Scientist: A proline sits in a loop of the target, with the binder's only tryptophan lying against it. The target is a DUF2344 domain-containing protein from Oscillospiraceae, and its partner is a 64-residue minibinder.

Target sequence: MNKYRLKYRKTDDARFISHLDFVRTITRTFRRANLPVKYSQGFNPHMIMTVALPISVGVISDAEYMEIEFTEDVPCGEIVSRLNENIPLGLIITDARKVSETDTPLSKIAYAKYLVNVEHRGNCDIEKIMQNETLEVDKKTKKGITLTNIKPMISSVGLISDNDGNAEYEMVLSAGNVQNLKPETVISAFEKYSDGYKADFISITRTEMYFDGFKSVM

Starting binder: MEVIVENYDPDDWEPPTVTVDGRPVDGIQVNAYEDDDDVLYLVVNFEVDGEEREVTVRLADVPR

Modelled complex:
């Protein structure tokens, strides 16, 4: 089995690329790099690849993951260099390793870590907010926008700094195919549970992803 | 077999809903790919009776 896990960044230069733009870009990059990508059999063959967790337009990331299968072995350093020589500005492959059948599949990602910068009016007290038994806010779900208790999906949230209404927060939130909580929804809870707090601008960086037990993906 | 994918939003991503013959399924993973003619598809992986299945659907045919 010639399956490889890649770690990559989506930088500010690619901030507004959609997930579909990424798929087009990475597909063309593999072809231009002349890497021996394995294709599915049958009608409408496609590259045998998996993206761990799509990233929304406007979110940047230090730690995205995908997997690709090749028809033969390729040294990991060669995979990284050939992809980076052909990938457009704003996407950077930072690591590659070979995957075995004993590795946890990317579909088992359970948490993501974020650095969230907010320009705000008013103040909030995160410790006090988190003392509430529930945090009920409108959240986009599979059933549409519903009032949802998001507290169980917050593993941690904290203030790193606040310089005169320019706050930086660190969040570890549920992420993945089973449960997914966006940082913007946590900021909505700050607004609902704090008198006068209003977020005027939100900038999100996904800094890491984890399997259950906060185990590393790479 | 009828595979329906709903709530797939590549711009504002949340996990999509997948049903097979009107029923929910386990082991769902949905991936997008582009073919040689620049046509976008979703590859839908799921489990039926403990066995893995894969279906490809044209993205243009998936409702929002």

What kind of evidence do we have?

Colleague: Every structure and every effect on binding here is a computed prediction, with nothing measured. Each mutant changes the binder and is compared with the baseline, the best design so far.

Scientist: The first mutant has W to V at position 13 and Y to D at position 41. What do the original residues touch?

Colleague: W13, in a loop, lies against the target's L53, P54 and N180, while Y41, on a strand, meets the target's N44. The calculation strongly disfavors the pair. Valine still reaches those loop residues, but aspartate hardly grazes N44. Losing aromatic surface may be the cost, though neither change can be blamed alone.

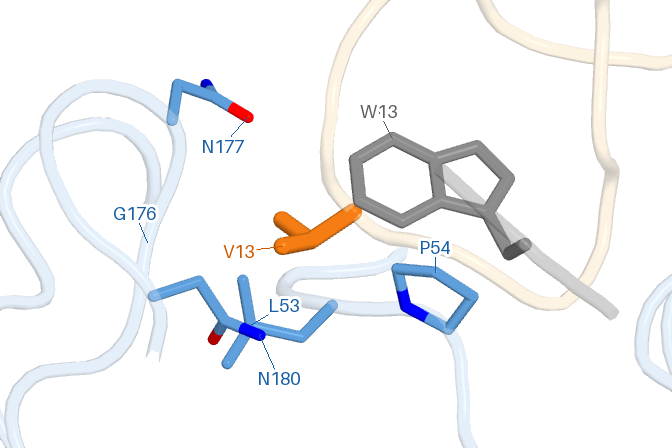
W to V at position 13 near target L53, P54 and N180, with the old binder overlaid on the new pose; the old side chain is gray, the new one orange and target residues blue. Dashes in these pictures mark polar contacts in a single prediction; the text counts only contacts that most of the models share.

Scientist: And E to K at position 34?

Colleague: This strand glutamate forms salt bridges with the target's R24 and R28. The change is disfavored. Lysine loses both and puts a positive charge near R24, probably turning attraction into repulsion.

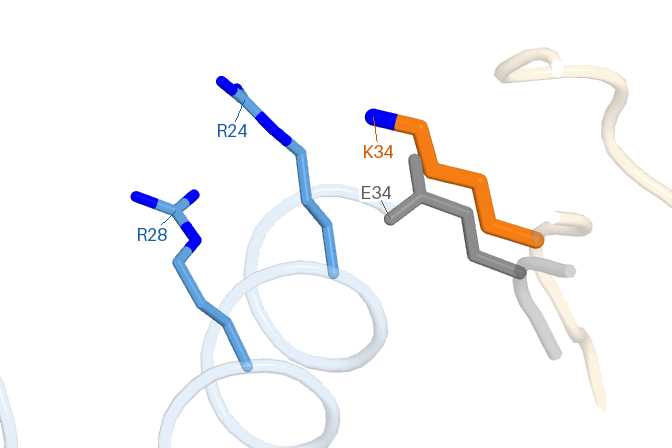
E to K at position 34, with target R24 and R28.

Scientist: What about D to Q at position 35?

Colleague: D35 only brushes the target's R31. The calculation is indifferent, so the baseline stays. Glutamine hydrogen-bonds to the target backbone at N44 and P45, but the binder's Y41 stops packing on N44, perhaps cancelling the gain.

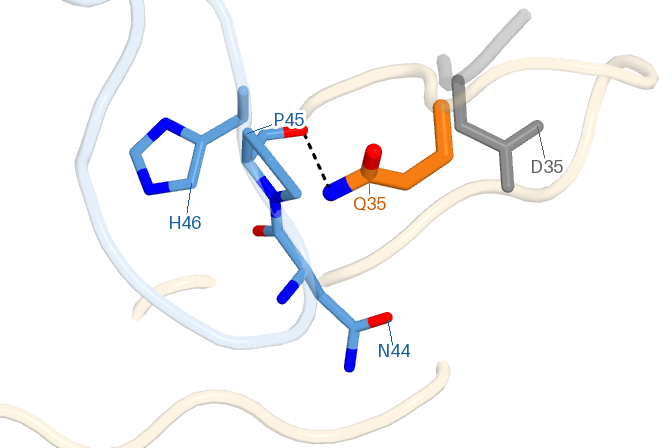
D to Q at position 35, with target N44, P45 and H46.

Scientist: Suppose we make E to K at position 14.

Colleague: E14, in the tryptophan's loop, rests against the target's K140 and K182, forming a salt bridge with the latter and a hydrogen bond with N180. This mutant is disfavored by the calculation. Lysine finds no lasting contact and the pose shifts, presumably because the target's lysines suit an acidic neighbor.

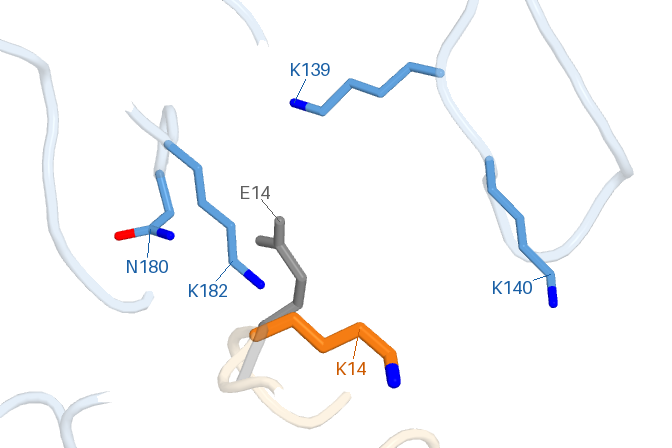
E to K at position 14, with target K140, N180 and K182.

Scientist: How about P to A at position 10, P to E at position 15 and D to G at position 38?

Colleague: P10 touches the target's H19 and L20, P15 lies on its N177 and N180, and D38 pairs with its R28. Together they are heavily disfavored. Alanine keeps the contacts at position 10, but glutamate loses N180 and glycine loses the salt bridge. Removing the prolines may loosen the loop, although this mutant cannot separate the causes.

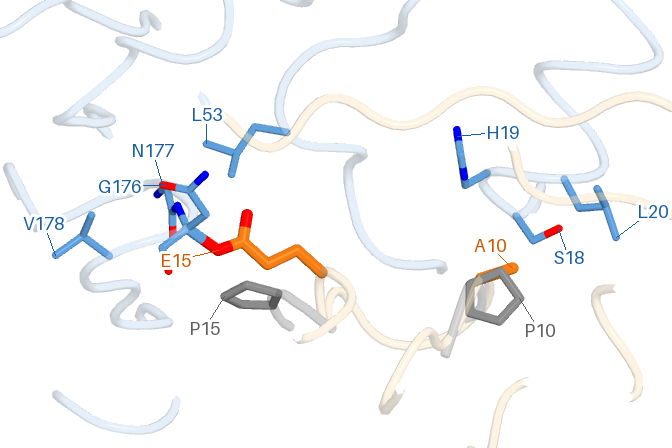
P to A at position 10 and P to E at position 15, with target H19, L20 and N177.

Scientist: What does W to A at position 13 do?

Colleague: Besides its ring contacts, W13 makes backbone hydrogen bonds to the target's S56 and K182. The calculation disfavors the change. Alanine holds on to S56 but loses L53, P54, N180 and K182. A methyl group probably cannot cover the surface that the broad ring does.

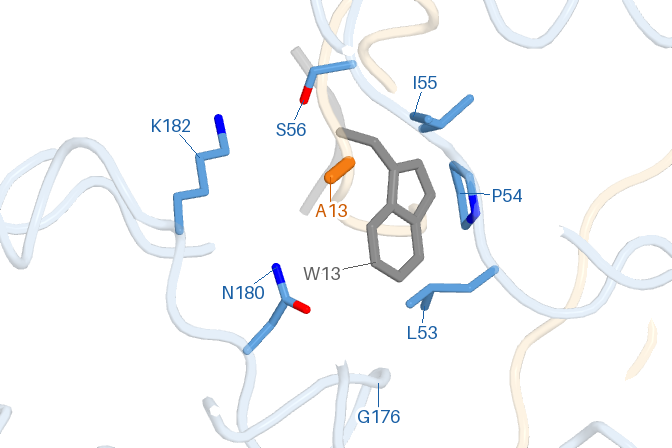
W to A at position 13, with target L53, P54, S56, N180 and K182.

Scientist: And N to Q at position 31?

Colleague: N31, on a strand, sits against the target's T50 and hydrogen-bonds to the backbone of V51. Glutamine is favored and enters the baseline. It keeps both interactions, while the binder's T17 gains a hydrogen bond to the target backbone at K142. The local contacts don't explain the improvement.

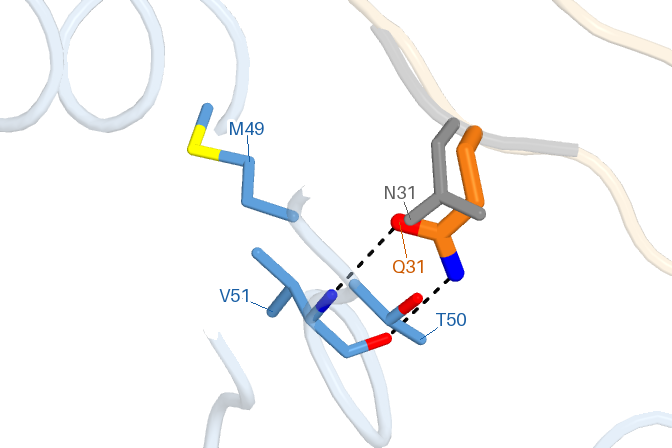
N to Q at position 31, with target M49, T50 and V51.

Scientist: Next comes V to Y at position 30.

Colleague: That strand valine has no lasting target contact. The calculation disfavors tyrosine by a wide margin. It reaches the target's N177, but the binder's D12 loses its hydrogen bond and salt bridge to K140. The bulky ring may disturb how the binder sits.

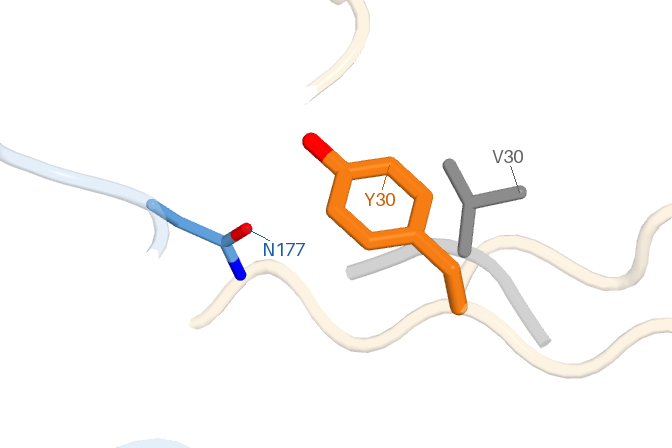
V to Y at position 30, with target N177.

Scientist: What if V to Y at position 30 comes with I to F at position 28?

Colleague: V30 makes no steady contact, and I28, in a loop, skims the target's K142 and N177. This mutant is strongly disfavored too. Tyrosine meets the target's P54 and N177, phenylalanine barely reaches N177, and the binder's N7, D9 and D12 lose interactions with K142 or K140. The tyrosine alone may account for much of the cost.

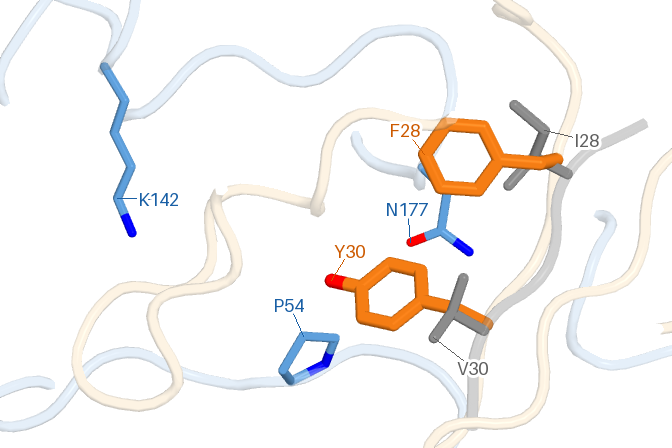
I to F at position 28 and V to Y at position 30, with target P54, K142 and N177.

Scientist: Now take Q to N at position 31, A to I at position 32 and D to G at position 38.

Colleague: Q31 contacts the target's T50 and V51, A32 grazes its H19, L20 and V23, and D38 pairs with R28. The calculation favors the combination, and all three carry forward. Asparagine keeps the same contacts, glycine gives up the salt bridge, and isoleucine settles against L20. A larger hydrophobic side chain plausibly suits that helix, but its contribution isn't isolated.

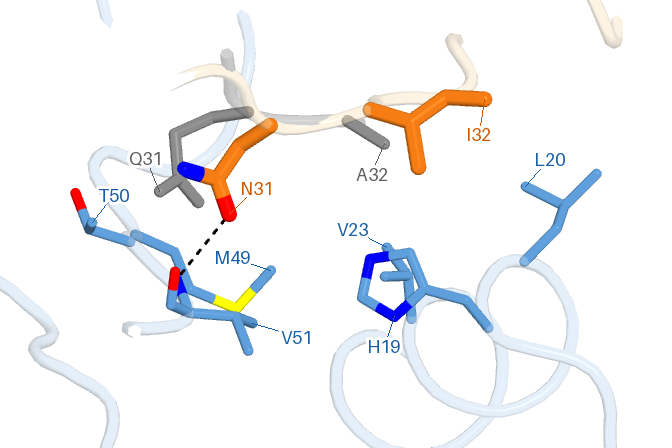
Q to N at position 31 and A to I at position 32, with target L20, V23, T50 and V51.

Scientist: What about W to I at position 13, Y to F at position 33 and V to N at position 43?

Colleague: W13 covers the target's L53, P54, G176 and N180, while Y33 and V43 both lean on its H46. The set is sharply disfavored. The pose shifts, and isoleucine leaves L53 and P54. Phenylalanine retains H46, but asparagine loses it. Reduced nonpolar packing at either site could be responsible.

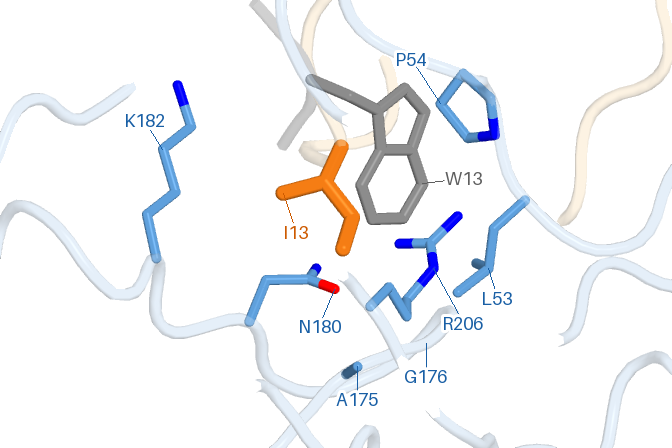
W to I at position 13, with target L53, P54, A175, N180 and K182.

Scientist: How does V to Y at position 30 fare on this baseline?

Colleague: V30 still has no steady partner. The calculation disfavors the change, though less severely than before. Tyrosine only skims the target, and the binder's N31 loses T50 and V51. Again, the bulk seems to disrupt other residues' contacts.

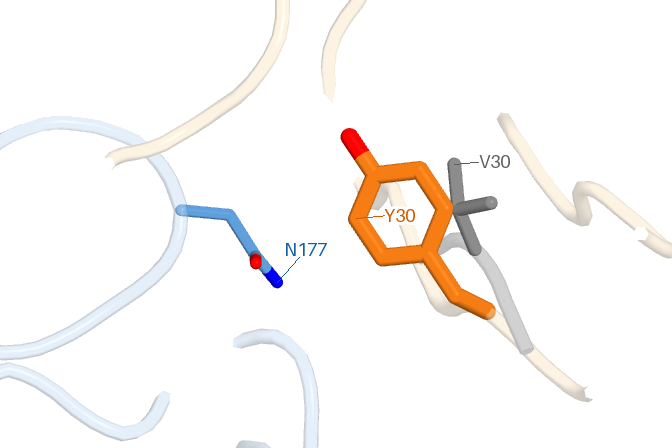
V to Y at position 30, with target N177.

Scientist: And N to L at position 45?

Colleague: N45 is a strand residue with no lasting hold on the target. Leucine is disfavored. It just brushes the target's T50, and the contacts offer no clear explanation.

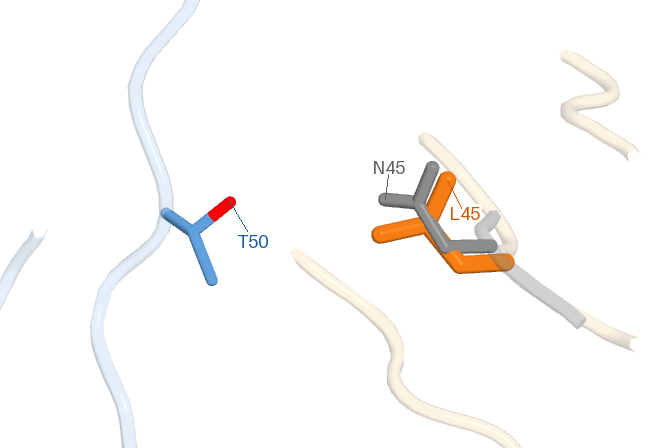
N to L at position 45, with target T50.

Scientist: Consider Q to M at position 29 with E to M at position 54.

Colleague: Q29 touches the target's T50 and S107 and hydrogen-bonds to the backbone of V51 and A52. E54 hardly reaches the target's H46. Favored by the calculation, this pair becomes the baseline. M29 trades the hydrogen bonds for packing against A52, L106 and S107, and M54 rests on H46. Flexible nonpolar side chains likely suit both patches, though either could supply the gain.

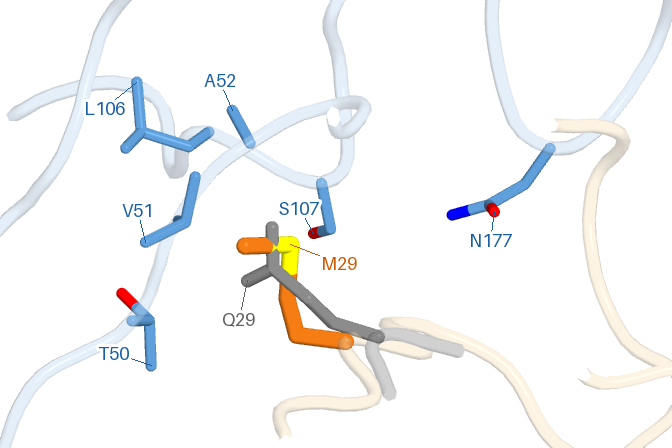
Q to M at position 29, with target A52, L106 and S107.

Scientist: What about T to E at position 17, I to L at position 28 and M to Y at position 54?

Colleague: T17 grazes the target's K142, the backbone of I28 hydrogen-bonds to its N177, and M54 lies on H46. The calculation disfavors this mutant. Glutamate gains a salt bridge with the target's K143 and leucine keeps the backbone bond, but tyrosine barely meets H46. That lost packing may outweigh the new charge pair.

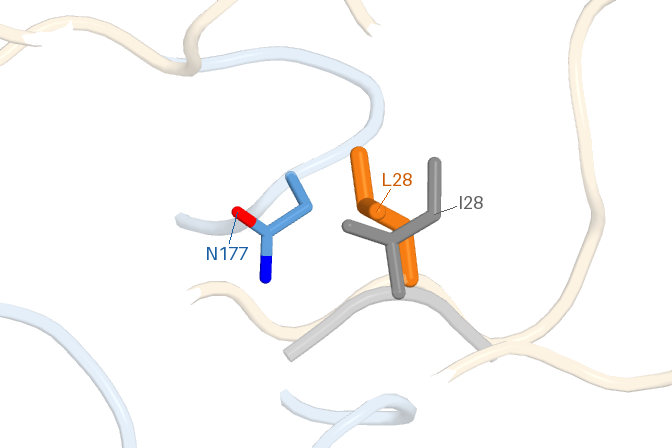
I to L at position 28, with target N177.

Scientist: Which design comes out best overall?

Colleague: The one with M29, I32, G38 and M54, and position 31 back to asparagine. The calculation strongly favors it over the start and models its interface confidently.

Final binder: MEVIVENYDPDDWEPPTVTVDGRPVDGIMVNIYEDDDGVLYLVVNFEVDGEERMVTVRLADVPR

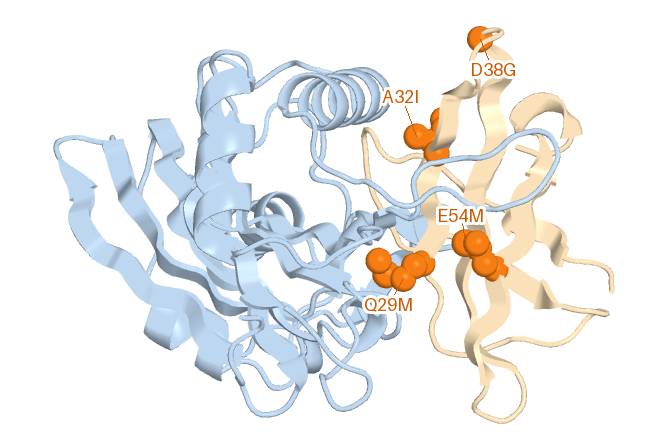
The final complex, with the target pale blue, the binder pale orange and side chains differing from the start as orange spheres.

Scientist: So what does this target want from a binder?

Colleague: The predictions favor a broad aromatic residue, W13, against the target's L53 and P54, within an acidic loop whose D9, D12 and E14 meet the target's K140 and K182. They also favor an acid at position 34 facing the target's R24, and an amide at position 31 bonding to its V51 backbone.

The preferred design adds nonpolar packing, although these changes only appear in combinations: M29 against the target's A52 and L106, I32 against L20 and V23, and M54 joining the binder's Y33 and V43 around H46. The predictions argue against lysine at position 14 or 34, a smaller side chain at 13, tyrosine at 30 and leucine at 45.